Side-chain changes in a minibinder against a Sphingomonadaceae acetyltransferase

The binder covered a mostly β-strand surface of ribosomal protein S18-alanine N-acetyltransferase from Sphingomonadaceae, together with neighbouring loops and part of a helix. This surface mixed acidic and basic side chains with aliphatic and aromatic ones. All structures and binding outcomes described here were computed, and none was measured experimentally.

The target sequence was: MTIIASRDEPATSAARRDLDAVMAIMDGAFDPRFGEGWSRAQCRGMLGDTNSWIIVDRQDDRPVGFALSRMIVDEAELLLIAVQPEYRGKGIGRNMLKEVARTARARGAARLHLEVRDGNAAADLYSAIGFEQIGRRKNYYSGRDGEHFDAITLALQLDAPAEQ

The starting binder, of 64 residues, was: PPPDPPGVYHFAAILTRKVERRGRDPAVRREVREYFEFQYRFFKKEGNPEAVALFRRFLRRLER

Predicted complex (target, then binder):
């Protein structure tokens, strides 16, 4: 029997489509003043990692947001999450974050970690979903003008029983 | 010096501690080592010598 999808074409095509979607969103979503976007090569390398996964949110077949995550052992990490500016305020980021958590739980993760710059407006979103602060590093991020910002590490417990 | 991304540092520290607490499980140690080796190569290619040194130290710690 000959495999119709020979030579990784379906997996390669899906990875190429995801990479193209990520790069389209990346160019519009991150403020260049903070230098937080990833290059195409960085994203391609991470998407090829079997410990990583991506969620792409699409509206009318147009990619409007993505979340890139990884899991090592039973610890998951949200690496990047972005929504196209014209689609913000519609709950897309919240829905993707919930999907990341659900996927991490289904893969057996005990926790989902993320990091934000102190003062990041998304902190209320993370708290509402159930993330809790587990660490802080002073003056960890550098801005373009010599500013320094603390980094806050947040974690969501995925295997804990429901709170009483 | 430019800092490592804090999530990468904290995540690496959490993984290292997990290996130390479960240091008799070769599969856990191997998986964390492979991740640290990936990060080492990534930052070496990107030209971030402080992150390279950081992950070299984490790799050495896994051998203890």
């Amino acid at each position: 029997m000959t495999i119709i999808a020979s030579r990784d074409e379906p997996a390669t095509s899906a990875a190429r489509r995801d990479l193209d979607a990520v790069m389209a969103i990346m160019d519009g979503a991150f403020d260049p003043r903070f230098g937080e976007g990833w290059s195409r090569a960085q994203c391609r390398g991470m998407l090829g990692d079997t410990n990583s996964w991506i969620i792409v949110d699409r509206q009318d077949d147009r990619p409007v947001g993505f979340a890139l995550s990884r899991m090592i052992v039973d610890e998951a990490e949200l690496l990047l999450i972005a929504v196209q500016p014209e689609y913000r305020g519609k709950g897309i980021g919240r829905n993707m974050l919930k999907e990341v958590a659900r996927t991490a739980r289904a893969r057996g993760a005990a926790r989902l970690h993320l990091e934000v710059r102190d003062g990041n407006a998304a902190a209320d979103l993370y708290s509402a979903i159930g993330f809790e602060q587990i660490g802080r590093r002073k003056n960890y991020y550098s801005g373009r003008d010599g500013e320094h910002f603390d980094a806050i590490t947040l974690a969501l417990q995925l295997d804990a029983p429901a709170e009483q | 010096p430019p800092p490592d991304p804090p999530g990468v540092y904290h995540f690496a520290a959490i993984l290292t501690r997990k290996v130390e607490r479960r240091g008799r499980d070769p599969a856990v140690r191997r998986e964390v080592r492979e991740y640290f080796e990936f990060q080492y190569r990534f930052f070496k290619k990107e030209g971030n010598p402080e992150a390279v040194a950081l992950f070299r130290r984490f790799l050495r710690r896994l051998e203890r």

The binder's first helix lay across the strands, with F11, I14 and L15 near target E75, while its second helix reached target V73, R70 and Q42. Each round changed the template, meaning the best design so far, and was judged against it.

Round 1 made K18→E and E31→S, and the short version was likely worse binding. Binder K18, in the first helix, had formed salt bridges with target D74 and E75, while E31, in the second, had hydrogen-bonded to the backbone of target V73. The variant could not be placed reliably. A glutamate facing acidic residues was plausibly repelled, although the shorter serine may also have cost an interaction.

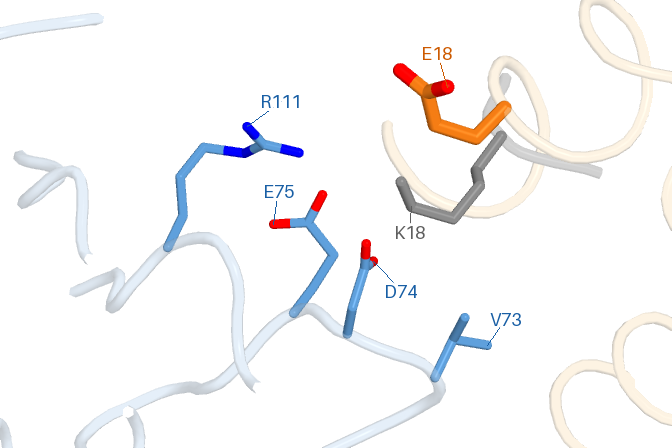
K18→E laid onto the earlier pose beside target V73, D74, E75 and R111, with the old side chain gray, the new one orange and target residues blue. Only one of the repeated predictions is pictured each time, with dashes for its possible hydrogen bonds; the description keeps to bonds found in a majority of the models.

In round 2, P6→L and V32→F left a predicted weaker binder. Binder P6 had only grazed target R137 and Y140, and V32 had lain at the edge of target I72 and V73. No dependable binding mode emerged, so either larger side chain may have lacked room. The starting design remained the template.

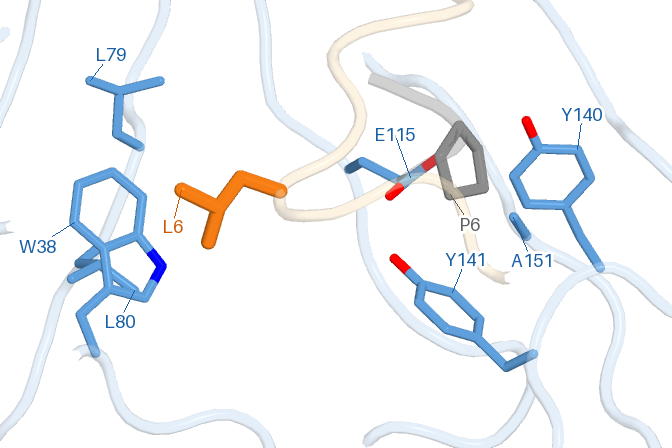
P6→L laid onto the earlier pose, near target W38, E115, Y140 and Y141.

The predicted outcome of round 3, P3→F and G7→R, was improved engagement of the target. In the binder's N-terminal loop, F3 rested against target W38 and Q42, where proline had made no lasting contact. In the first helix, R7 hydrogen-bonded to the backbone of target L79, whereas glycine had only skimmed target E77 and E115. A long, positive side chain seemed suited to that acidic neighbourhood, but the pose also shifted and credit could not be divided. Both changes were carried forward.

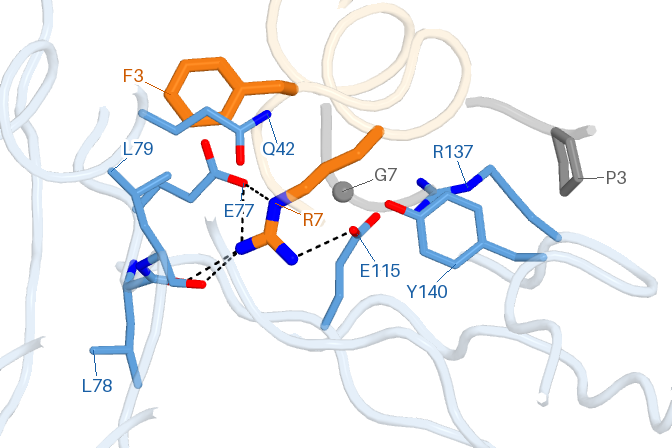
G7→R and P3→F with target Q42, E77, L79 and E115.

Following P6→A and Y35→H in round 4, the binder was predicted to bind more strongly. A6 lost most of the proline's contact with target Y140. H35, in the second helix, still lay against target R70 and I72 but lacked the tyrosine's hydrogen bond to R70. Binder E46 gained contact with target Q42, yet the contacts did not readily explain the improvement. This variant became the template.

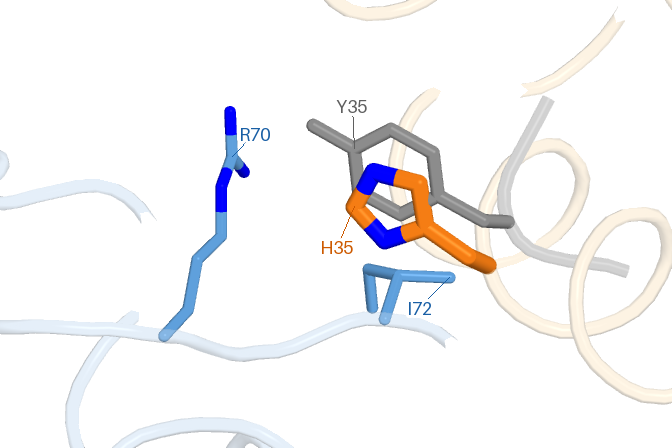
Y35→H beside target R70 and I72.

Introduced in round 5, R7→L and E31→W severely compromised the predicted affinity. Binder R7 had been forming a salt bridge with target E77 and a hydrogen bond to the backbone of target L78, neither possible for a leucine side chain. Tryptophan replaced the glutamate that had bonded to target V73 with a bulky ring. Either change might have explained why no credible pose was found.

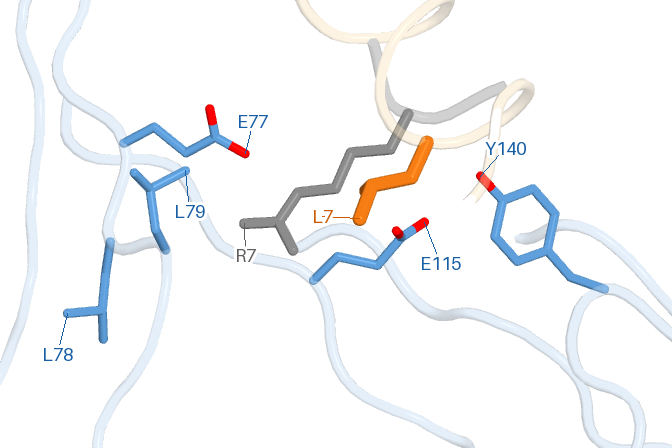
R7→L with target E77, L78, L79, E115 and Y140.

For R22→H and E46→Q in round 6, the short version was likely no change. H22, in the binder's first helix, lost the arginine's salt bridge with target D74. Q46, in the second, barely reached target Q42, to which the glutamate had hydrogen-bonded. These interactions appeared dispensable, or were offset by gains such as binder H10 meeting target T153. The template was retained.

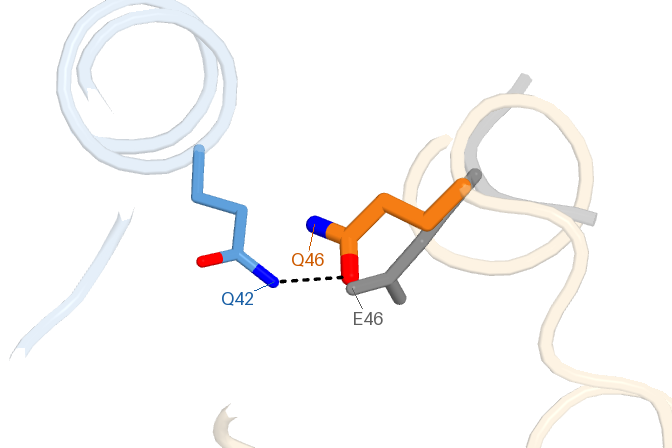
E46→Q beside target Q42.

In round 7, D4→N and A6→P left what was modelled as an equally good binder. Asparagine removed a negative charge from the binder's loop near target E115 and stayed against target Y140, but lost the aspartate's hydrogen bond to it. The restored proline also leaned on Y140. Gains and losses may have cancelled, and the pair was not adopted.

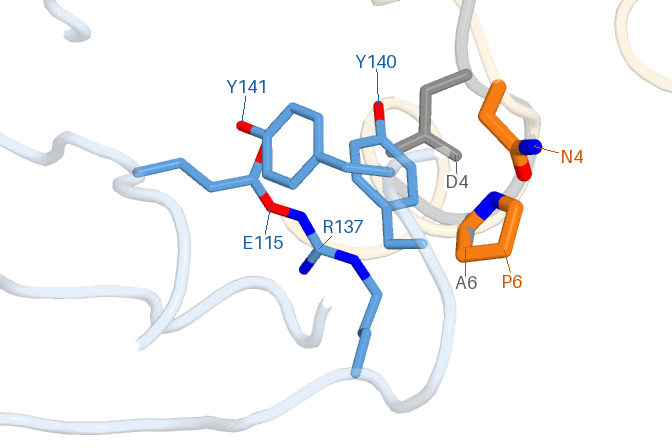
D4→N and A6→P with target E115, R137, Y140 and Y141.

The computed outcome of P1→S in round 8 was an improvement. The binder's first residue moved from a glancing contact with target G35 to equally light ones with target W38 and Y141, while binder P2 settled against target L79. Serine made no firm contact itself, so the benefit may have come from a more adaptable terminus. S1 entered the template.

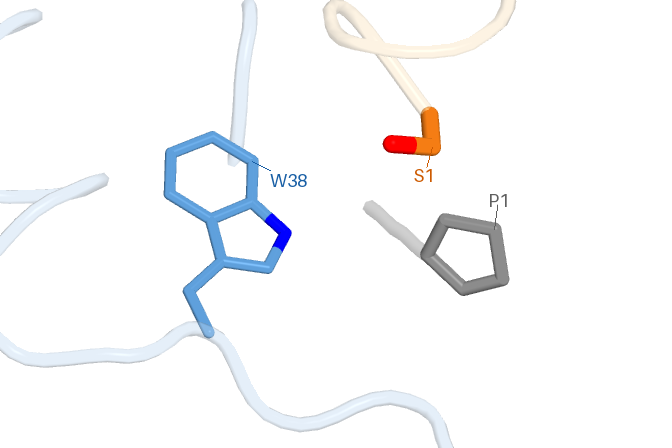
P1→S near target W38, with the old binder laid onto the new pose.

Following F3→K and I14→Y in round 9, the binder was expected to bind far more weakly. Binder F3 had nestled against target W38, Q42 and M46, and I14 against target E75. The variant had no well-defined pose. Lysine may have suited the largely nonpolar patch poorly, or tyrosine may have crowded the first helix off the strands.

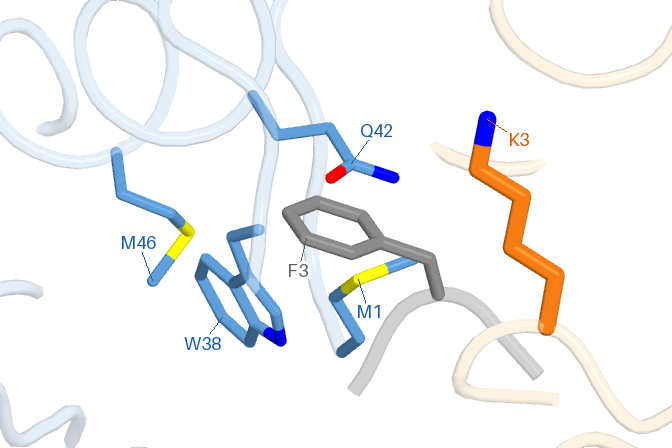
F3→K with target W38, Q42 and M46.

Introduced in round 10, L15→F and V32→S greatly reduced the predicted affinity. Binder L15 had fitted against target I72 and E75, with V32 at the margin of target I72 and V73. The bound arrangement became uncertain. Phenylalanine may have been too large, and serine may have weakened the nonpolar cover. Both variants at position 32 had fared badly, but always alongside another change.

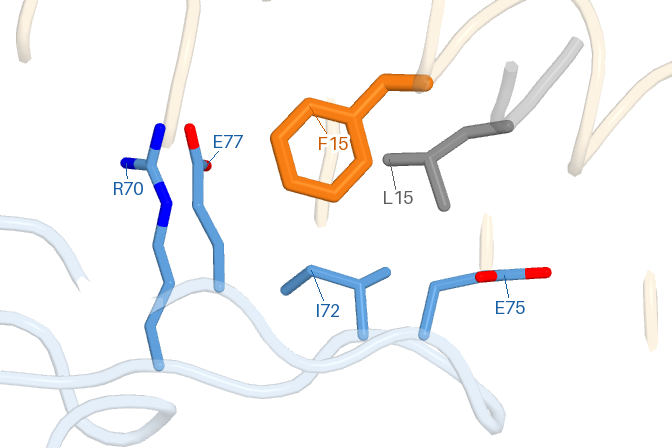
L15→F laid onto the earlier pose, with target R70, I72, E75 and E77.

Round 11 made V28→Y alone, and the short version was likely much worse binding. In the binder's second helix, tyrosine kept the valine's contact with target V73 and added a hydrogen bond to target D74. However, binder K18 lost its packing against both residues, and R7 its salt bridge with target E115. The ring apparently intruded on the lysine's space, showing that a new hydrogen bond need not repay the disturbance it causes.

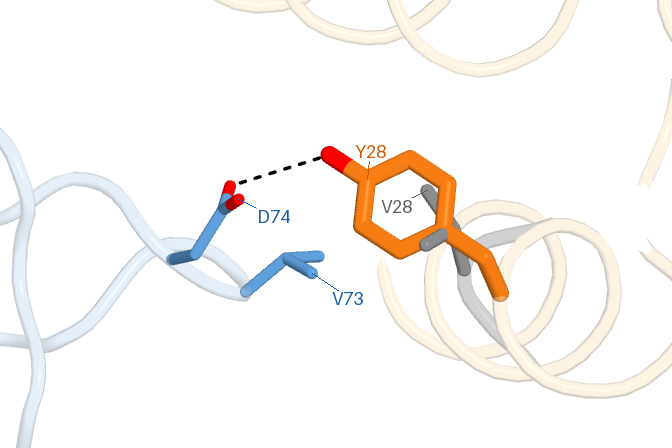
V28→Y beside target V73 and D74.

In round 12, the reversions R7→G and H35→Y left a predicted weaker binder. Glycine gave up the salt bridges with target E77 and E115 and the bond to the target's L78 backbone. Y35 regained its hydrogen bond to target R70, while binder Q39 lost its own. Together with rounds 3 and 5, this suggested a preference for arginine at position 7, though it was never changed alone.

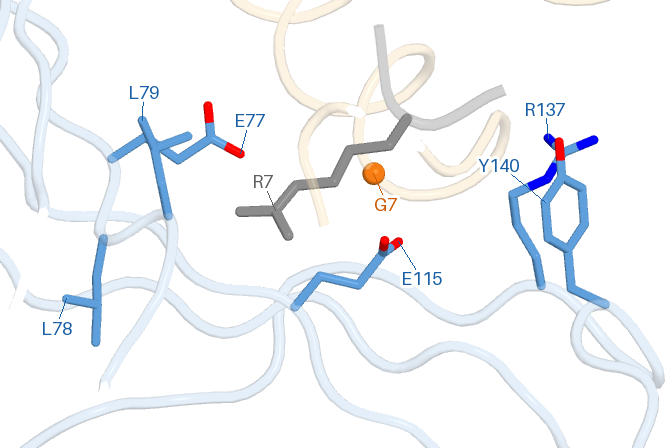
R7→G with target E77, L78, L79 and E115.

The predicted outcome of round 13, Q39→A and E46→R, was a large loss of engagement. In the binder's second helix, Q39 had hydrogen-bonded to target R70, and E46 to target Q42. The variant could not be positioned with confidence. Since weakening the Q42 contact had been tolerated in round 6, suspicion fell on the missing glutamine or on the bulk and charge of the new arginine.

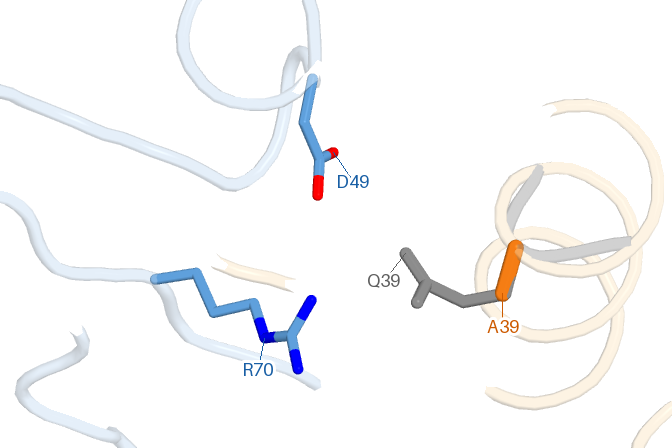
Q39→A laid onto the earlier pose, with target D49 and R70.

Following D4→N alone in round 14, the binder was predicted to bind more strongly. Aspartate had hydrogen-bonded to target Y140; asparagine did so too and also bonded to target E115 and Y141. A neutral amide can donate a hydrogen bond to a glutamate that would repel aspartate, which probably explained the gain. The loop rearranged, with binder F3 leaving target W38 and M46. Context evidently mattered, since round 7 had shown no benefit with prolines at positions 1 and 6. N4 was carried forward.

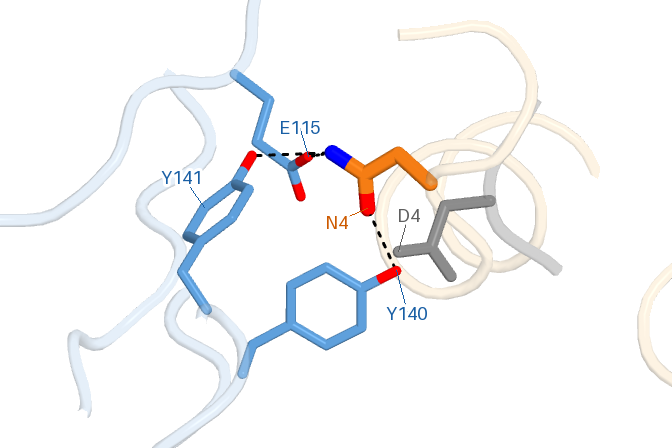
D4→N with target E115, Y140 and Y141.

Introduced in round 15, F43→S compromised the predicted affinity. Neither residue at this second-helix position touched the target consistently, yet binder N4 lost its bond to target E115, and A6 its contact with target R137. The effect was presumably indirect, with phenylalanine perhaps supporting the binder's own fold.

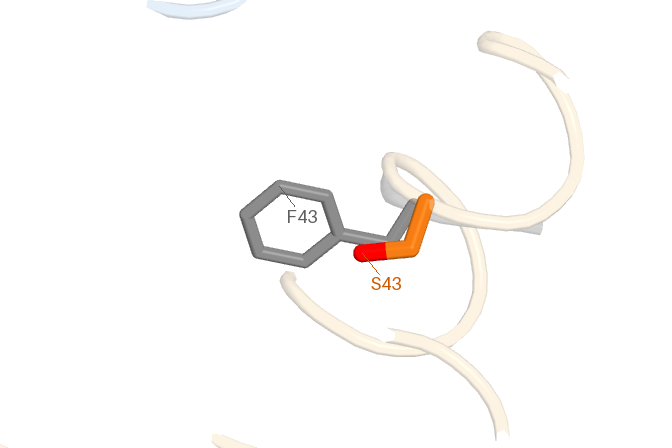
F43→S, with no target residue close enough to be drawn.

For F11→Q and V28→I in round 16, the short version was likely worse binding. Binder F11 had spread across target I72, E75, A76, E77 and H113, whereas glutamine only hydrogen-bonded to E77. I28 preserved the contact with target V73. The pose shifted, and binder N4 lost its bonds to target E115 and Y140. Loss of the broad aromatic contact seemed the likelier cause.

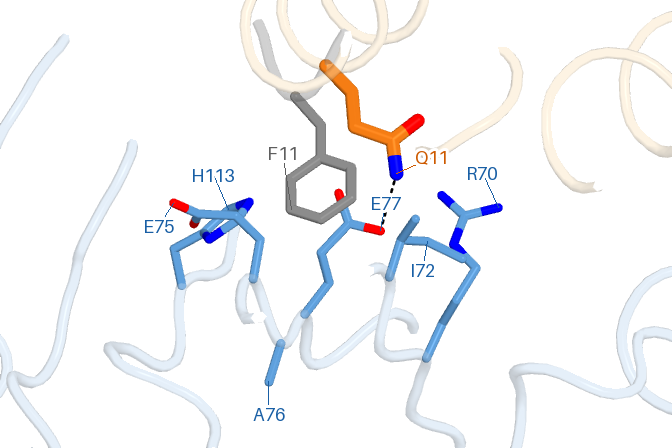
F11→Q with target I72, E75, A76, E77 and H113.

In round 17, R22→P and E31→D left a binder expected to be weaker. P22 lost the salt bridge with target D74, as histidine had without net harm, but proline could also have distorted the helix. D31 kept the charge yet lost the bond to the backbone of target V73, apparently for lack of reach. Every replacement of binder E31 had now accompanied a predicted loss, though none was isolated.

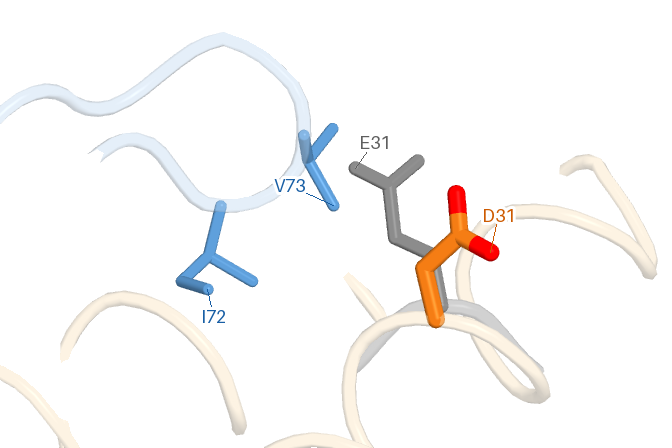
E31→D beside target I72 and V73.

The modelled outcome of Y9→F and F38→N in round 18 was a loss of engagement. Binder Y9 had only brushed target R137, and F9 made no stable contact. In the second helix, N38 gave up the phenylalanine's packing against target D49, while binder N4 lost its bonds to target E115 and Y141. Removing the ring at position 38 was the more substantial change and possibly the more costly.

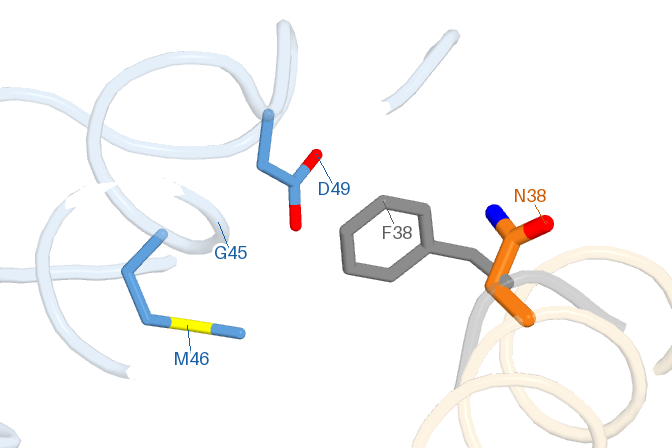
F38→N with target G45, M46 and D49.

The best design was therefore that of round 14, carrying P1→S, P3→F, D4→N, P6→A, G7→R and Y35→H. Its interface was modelled with confidence, and it was predicted to bind far better than the starting design.

Its sequence was: SPFNPARVYHFAAILTRKVERRGRDPAVRREVREHFEFQYRFFKKEGNPEAVALFRRFLRRLER

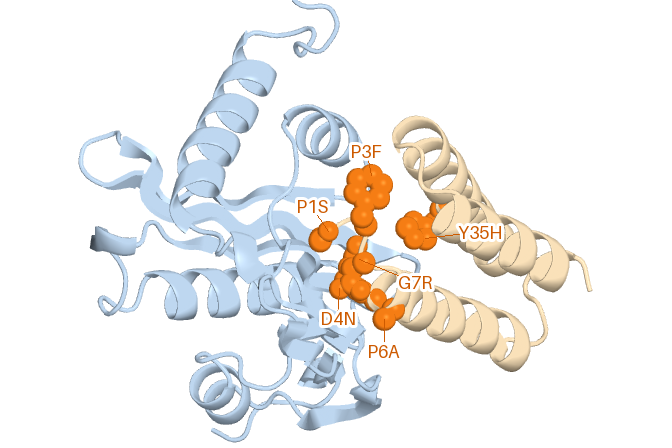
The final complex, with the target pale blue, the binder pale orange and side chains that differ from the start as orange spheres.

The predictions favored a binder whose first helix matched the target's acidic strand surface, with arginine at position 7 toward target E77 and E115, and lysine at 18 toward target D74 and E75. Between these, they favored an aromatic ring at 11 and aliphatic side chains at 14 and 15, around target I72 and E75. In the N-terminal loop, serine at 1 and a neutral amide at 4, bonding to target E115, Y140 and Y141, each had support from a single change.

Along the binder's second helix, the favored residues were a compact side chain at 28 and glutamate at 31 against target V73, histidine at 35 and glutamine at 39 against target R70, and phenylalanines at 38 and 43. The predictions most clearly disfavored a bulky ring at 28 and a small polar residue at 43. Less certainly, because the changes came in pairs, they argued against negative charge at 18, lysine at 3, larger rings at 14, 15, 31 or 32, proline at 22 and arginine at 46.